# Side-chain swaps in a minibinder against a bacterial DUF4160 protein

The target was a bacterial protein containing a DUF4160 domain. Its binding site comprised an aromatic-rich helical surface and the neighbouring loops and strands.

Target sequence: MPIYLRTAGYKIYFWSNERGEAIHFHVTKGDPSKNDTKIWVLSNGSFKLAHNKGKVPAKDLSRIFSAMQSYYFDFINFWKTYHSAEVQFYN

Starting minibinder, 93 residues: QPSSRELILRDALSLYDWLKKKDPKAYEAVRRLLRGQLKPGTARDWLRLFKFLDRKAKELIKKAKDPKALRRFRRELRRVIRKWRRRLRREAQ

Backbone model:
């Protein structure tokens, strides 16, 4: 799984075998796992929390979203390159 | 069938990817401009952001040690702005 960004002590990453799914990233301080917090990247320039099973504190989530704004285009281009396909967006 | 919002985003993605590869330092300066500027929105909101980036790129060019990539980025951004201003006007009719 590629790790794209480290911010506020967290890894922001995606699983390399998710071709055909809507673009999303996971967040964790530890080793990547299937219960890690999931964030959708939306086509309107925003991010949406899909779930917070990883129990990231609200303060940390806010910092993570703020940092992710600056990398919005990078997340999309990174996902597109890894999956060699046009990006699909959740809503 | 991608929306106008998605199509305008694709134009921006190509331009940002090009700048990142051509001049990583200029790219970093432009990337940082997005903080606090990205809001949930429409294709018109993306167009408004591009106009903001065009104005800020002008200032970055004045300060750049080597402004060549930023000048080309700005020229291409203006082409995207004109394309989408025209297209969105037609869609409003």
């Amino acid at each position: 799984m590629p790790i794209y960004l480290r911010t506020a002590g967290y890894k922001i990453y995606f699983w390399s075998n998710e071709r055909g799914e809507a673009i999303h990233f996971h967040v964790t301080k530890g080793d990547p796992s299937k219960n890690d917090t999931k964030i959708w990247v939306l086509s309107n320039g925003s991010f949406k929390l899909a779930h917070n099973k990883g129990k990231v504190p609200a303060k940390d989530l806010s910092r993570i979203f703020s940092a992710m704004q600056s990398y919005y285009f990078d997340f999309i281009n990174f996902w597109k390159t890894y999956h060699s396909a046009e990006v699909q967006f959740y809503n | 069938q991608p929306s106008s919002r998605e199509l305008i985003l694709r134009d921006a993605l190509s331009l940002y990817d090009w700048l990142k590869k051509k001049d990583p330092k200029a790219y970093e300066a432009v990337r940082r401009l997005l903080r606090g500027q990205l809001k949930p929105g429409t294709a018109r909101d993306w167009l408004r952001l591009f106009k903001f980036l065009d104005r800020k790129a002008k200032e970055l060019i004045k300060k750049a040690k080597d402004p060549k990539a930023l000048r080309r980025f700005r020229r291409e951004l203006r082409r995207v702005i004109r394309k989408w201003r025209r297209r969105l006007r037609r869609e409003a009719q």

All structures and outcomes were computed, and none came from binding measurements.

Initially, binder Leu9, Ala12, Leu13, Tyr16, Leu34 and Trp46 surrounded target Phe73, while binder Arg10 and Lys20 formed salt bridges with target Glu86 and Asp74, respectively. Every swap was made in the binder, and each mutant was compared with the baseline, the best design up to that point.

## Ala13 and Lys79

With alanine in place of Leu13 and lysine in place of Arg79, the modelled interface improved greatly. On helix 1, Ala13 gave up leucine's packing against target Phe73, Ile76 and Asn77 but kept a backbone hydrogen bond to Asn77, which binder Asp17 now also touched. Binder position 79, on helix 4, had no stable contact either way. The smaller Ala13 may have let its helix settle better, although neither swap was isolated. Both entered the baseline.

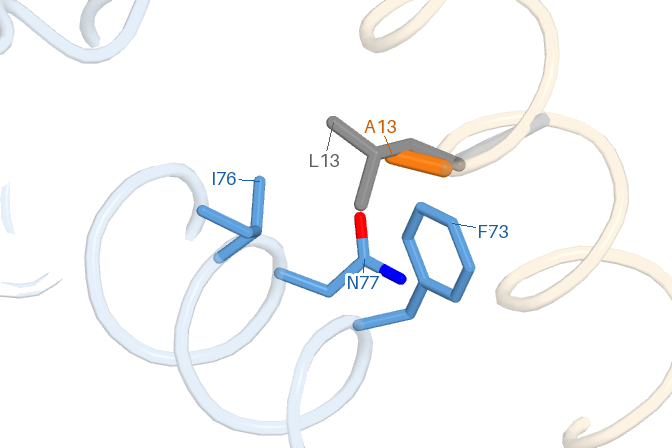
Alanine in place of Leu13 near target Phe73, Ile76 and Asn77, with the old side chain gray, the new orange and target residues blue. These views use one predicted model apiece and draw its polar contacts as dashes; only those that persist from model to model count as bonds in the text.

## Ala20 and Phe31

Alanine in place of Lys20 and phenylalanine in place of Arg31 were predicted to weaken binding severely, leaving no reliable pose. Lys20 had paired with target Asp74, and Arg31, on helix 2, had hydrogen-bonded to target Ser70 and Tyr71. Neither nonpolar replacement could supply those bonds, a plausible cause.

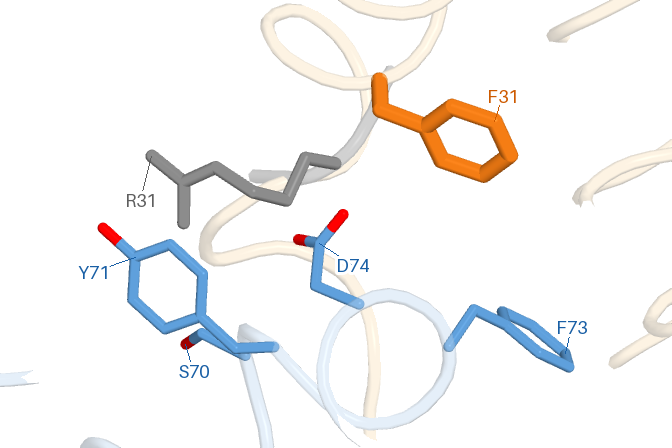
Phenylalanine in place of Arg31, with target Ser70, Tyr71, Phe73 and Asp74.

## Ile10 and Ser13

The mutant with isoleucine in place of Arg10 and serine in place of Ala13 was far less likely to bind, by the model. Ile10 touched target Lys80 but forfeited the salt bridge to Glu86, while Ser13 brought a polar group against target Phe73, Ile76 and Asn77. The added contacts apparently could not offset a lost charge pair or a partly buried hydroxyl.

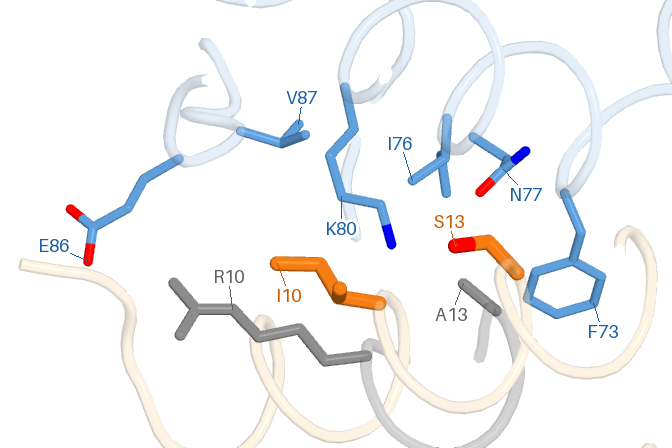
Binder Ile10 and Ser13, with target Phe73, Ile76, Lys80 and Glu86.

## Phe13 and Trp41

With phenylalanine in place of Ala13 and tryptophan in place of Gly41, the modelled interface deteriorated sharply. No dependable complex emerged. Ala13 had lain against the target helix and loop residue Gly41 had grazed target Asn44, so either new ring might have caused crowding.

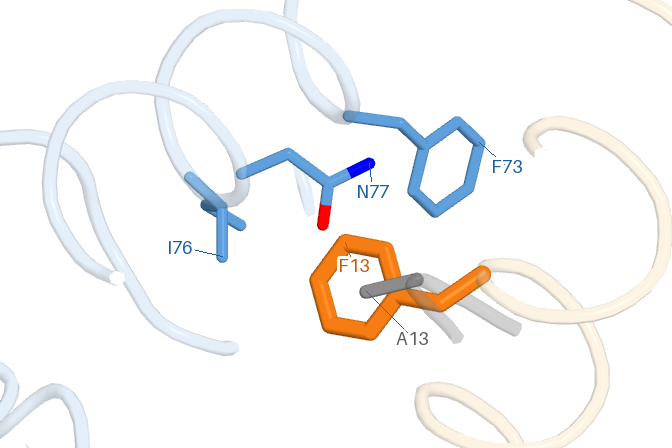
Phenylalanine in place of Ala13, with target Phe73, Ile76 and Asn77.

## Leu13 and Glu14

Leucine in place of Ala13 and glutamate in place of Ser14 were predicted to diminish binding. Leucine regained its packing against target Phe73, Ile76 and Asn77, but binder Asp17 lost touch with Asn77. Ser14 had brushed target Lys80, whereas Glu14 found no lasting partner. This reversal supported the inference that alanine suited position 13 better.

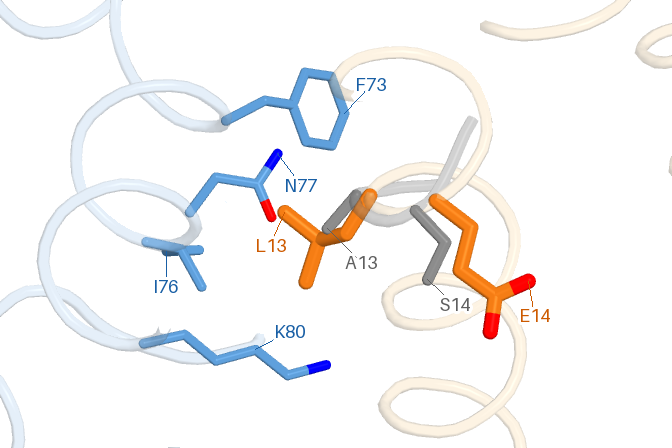
Binder Leu13 and Glu14, with target Phe73, Ile76, Asn77 and Lys80.

## Tyr10 and Tyr17

Tyrosines in place of Arg10 and Asp17 greatly weakened predicted binding. Tyr10 hydrogen-bonded to the backbone of target Val87 and lay against Phe89, at the expense of the Glu86 salt bridge. Tyr17 kept aspartate's contact with target Asn77. The recurring loss of the bridge suggested that charge at position 10 mattered more than extra packing.

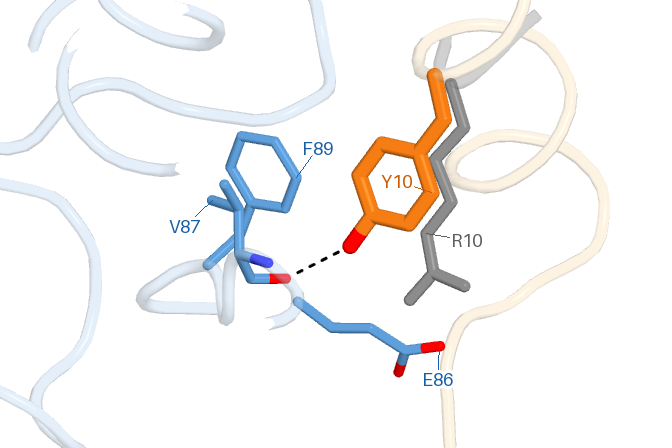
Tyrosine in place of Arg10, with target Glu86, Val87 and Phe89.

## Phe9 and Thr39

Phenylalanine in place of Leu9 and threonine in place of Lys39 made binding much less likely, by the model. The binder could not be placed with confidence. Leu9 had nestled among target Ser43, Tyr72 and Phe89, while loop residue Lys39 only skimmed target Asn44, making an oversized ring at position 9 the likelier explanation.

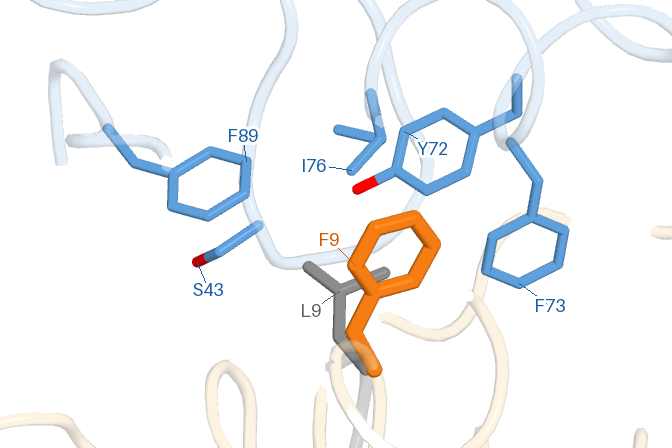
Phenylalanine in place of Leu9, overlaid on the baseline pose, with target Ser43, Tyr72 and Phe89.

## Ala9 and Glu14

Alanine in place of Leu9 and glutamate in place of Ser14 left predicted binding essentially unchanged. Ala9 hardly reached leucine's former partners, and binder Arg5 lost its hydrogen bond to target Ser43. However, Glu14 now formed a salt bridge with target Lys80, and binder Arg10 bonded to the backbone of target Val87. Gains and losses may have cancelled, and the baseline stood.

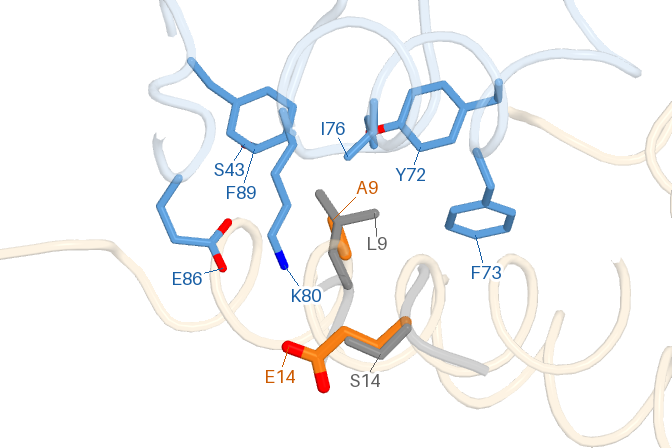
Binder Ala9 and Glu14, with target Ser43, Tyr72, Lys80 and Phe89.

## Glu9 and Leu14

Glutamate in place of Leu9 and leucine in place of Ser14 were predicted to diminish binding greatly, and no credible pose resulted. Burying a carboxylate beside target Tyr72 and Phe89 was probably costly, and Leu14 offered no polar partner for target Lys80.

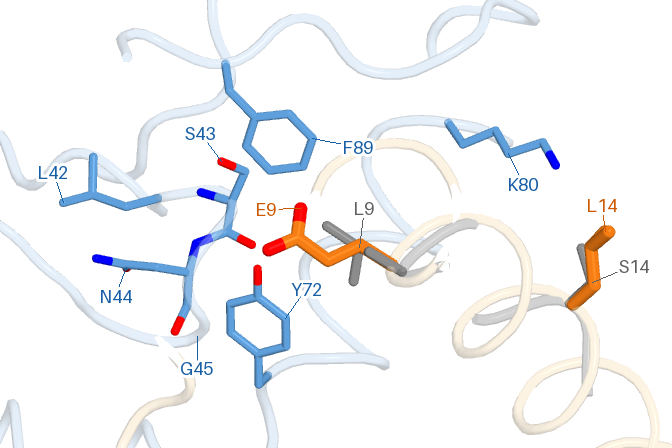
Binder Glu9 and Leu14, overlaid on the baseline pose, with target Ser43, Tyr72, Lys80 and Phe89.

## Leu6 and Pro17

With leucine in place of Glu6 and proline in place of Asp17, the modelled interface deteriorated so far that the pose became uncertain. The original residues had touched target Phe89 and Asn77, respectively. Proline, lacking a backbone amide hydrogen, may have disrupted helix 1, but leucine's contribution could not be separated.

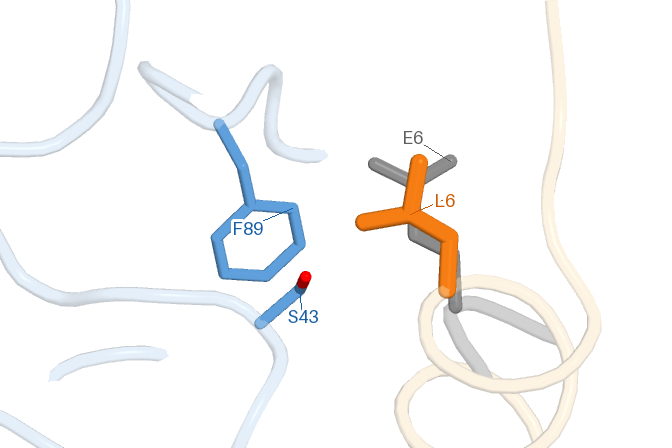
Leucine in place of Glu6, overlaid on the baseline pose, with target Ser43 and Phe89.

## Ala34 and Tyr46

Alanine in place of Leu34 and tyrosine in place of Trp46 made little difference to predicted binding. Ala34 lost leucine's contacts with target Ser70 and Phe73. On helix 3, Tyr46 covered less of the target but still touched Phe73 and hydrogen-bonded to the Ser43 backbone, adding a bond to Gly45. An aromatic hydrogen-bond donor thus seemed sufficient. Neither swap was retained.

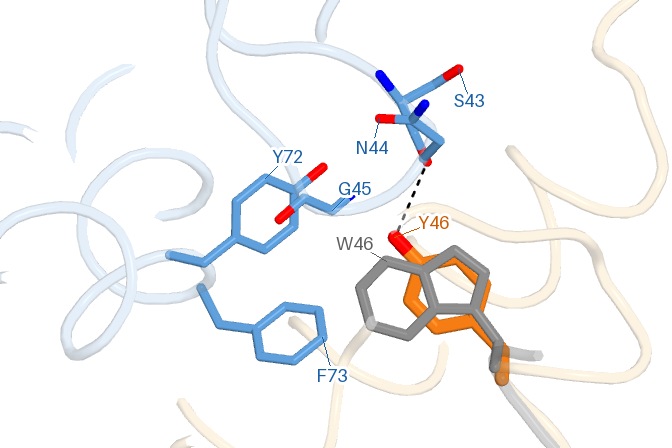
Tyrosine in place of Trp46, with target Ser43, Gly45, Tyr72 and Phe73.

## Asp32 and His41

Aspartate in place of Arg32 and histidine in place of Gly41 were predicted to weaken binding. Before and after, these positions only grazed target Ser70 and Asn44, respectively, so their own contacts did not explain the result. Elsewhere, binder Arg5 lost packing against target Ser43 and Asn44, as did binder Leu9 against target Phe89.

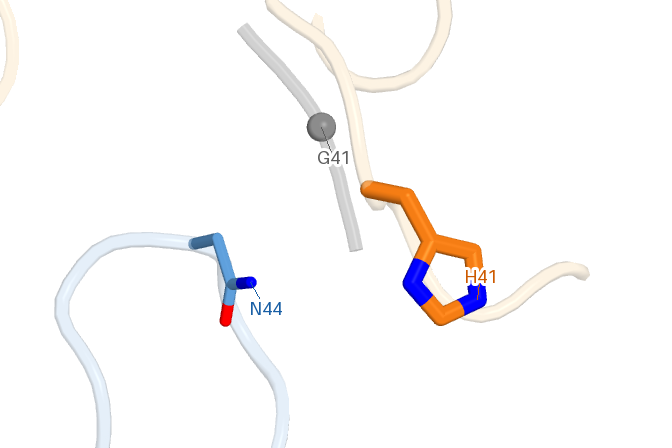
Histidine in place of Gly41, with target Asn44.

## Asp14 and Gly26

Aspartate in place of Ser14 and glycine in place of Ala26 were predicted to strengthen binding. Asp14 turned a marginal contact with target Lys80 into a salt bridge, while position 26, on helix 2, remained without a stable target partner. The charge pair was the probable source of the gain, though it was not tested alone. Both swaps joined the baseline.

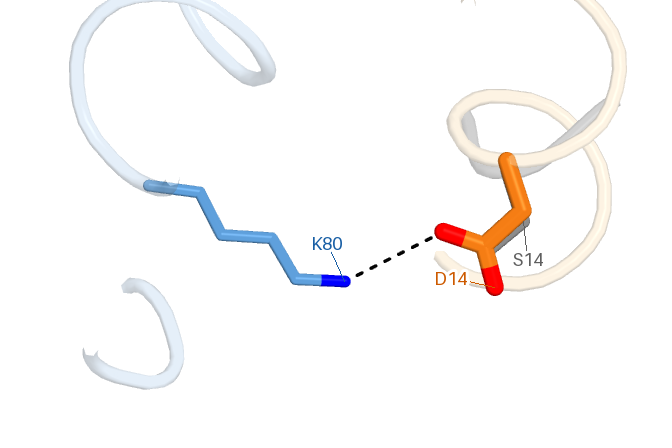
Aspartate in place of Ser14, with target Lys80.

## Leu39 and Ser42

With leucine in place of Lys39 and serine in place of Thr42, the mutant was less likely to bind, by the model. Neither loop position had engaged the target steadily, and Leu39 merely brushed target Asn44. Binder Leu38 lost contact with target Gly45, perhaps reflecting a shifted loop, but the cause remained unclear.

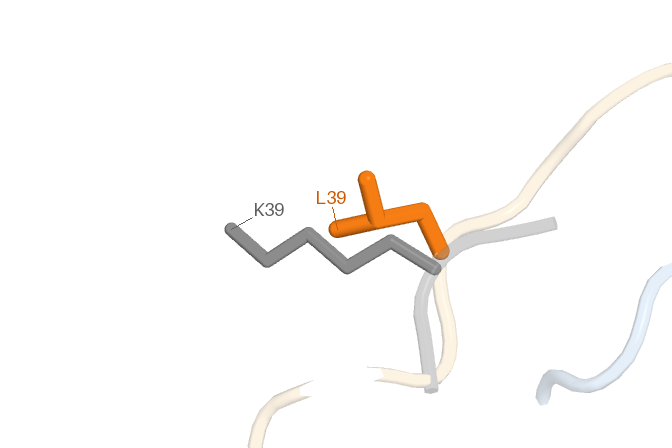
Leucine in place of Lys39, with no target residue near enough to draw.

## Ala9 and Tyr37

Alanine in place of Leu9 and tyrosine in place of Gln37 sharply diminished predicted binding, with no trustworthy pose. Loop residue Gln37 had lacked a lasting target contact. Removing leucine's packing may have hurt more here because the bridge to target Lys80 was already in the baseline and offered no fresh compensation, although Tyr37 could also have contributed.

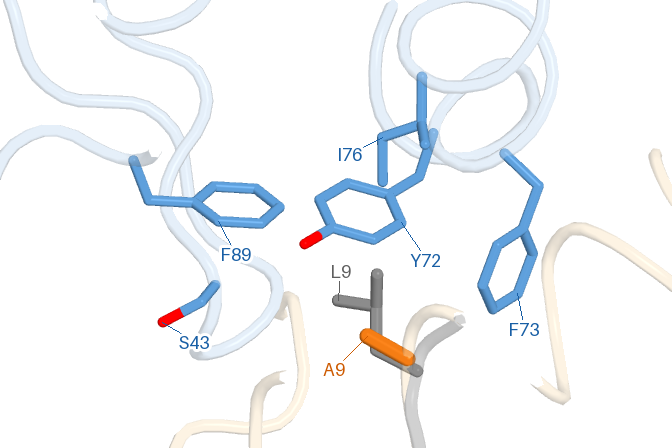
Alanine in place of Leu9, overlaid on the baseline pose, with target Ser43, Tyr72 and Phe89.

## Ala9 and His46

With alanine in place of Leu9 and histidine in place of Trp46, the modelled interface deteriorated greatly. Ala9 made only glancing contacts. His46 touched target Asn44 but lost tryptophan's hydrogen bond to Ser43 and its packing against Gly45, Tyr72 and Phe73. Shrinking both side chains probably left this aromatic patch poorly covered.

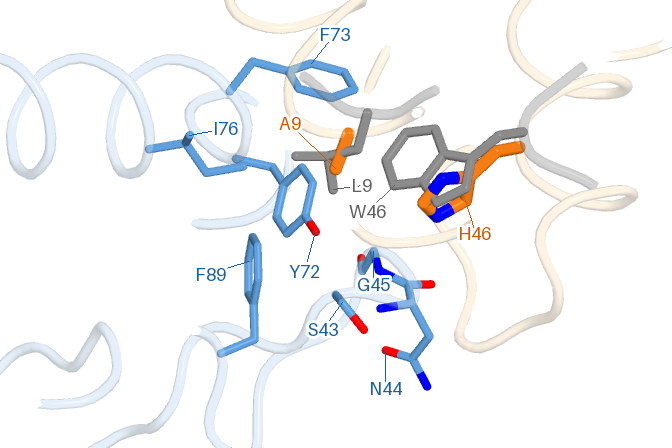
Binder Ala9 and His46, with target Ser43, Asn44, Tyr72, Phe73 and Phe89.

## The final design and the target's preferences

The best design carried Ala13, Asp14, Gly26 and Lys79. Its interface was modelled with confidence, and it was predicted to bind far better than the starting minibinder.

Final sequence: QPSSRELILRDAADLYDWLKKKDPKGYEAVRRLLRGQLKPGTARDWLRLFKFLDRKAKELIKKAKDPKALRRFRRELRKVIRKWRRRLRREAQ

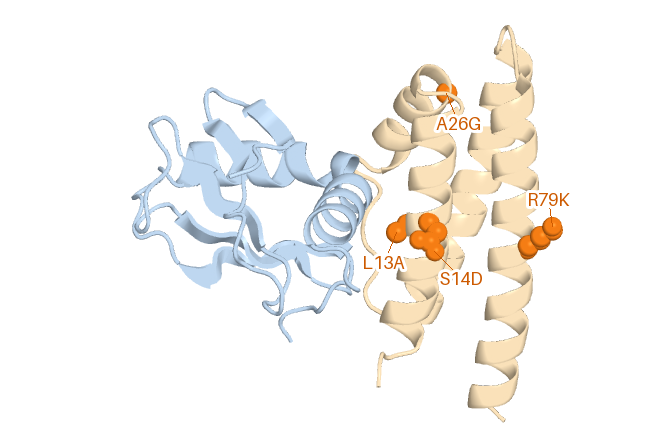
The final complex, with the target pale blue, the binder pale orange and side chains that differ from the start as orange spheres.

Because all swaps came in pairs, preferences at single positions remained inferences. The predictions favored nonpolar cover around target Tyr72, Phe73 and Phe89, with leucine at binder position 9, a small alanine at 13 and tryptophan at 46. Tyrosine at 46 was tolerated alongside Ala34, and alanine at 9 only alongside a newly gained salt bridge.

Around that core, they favored complementary charges, with binder Arg10, Asp14 and Lys20 facing target Glu86, Lys80 and Asp74, and hydrogen bonds from binder Arg31 to target Ser70 and Tyr71. They disfavored trading the binder's basic contact residues for hydrophobic or aromatic ones, as well as a ring or negative charge at 9, anything larger than alanine at 13, bulky residues at 41 and proline within helix 1.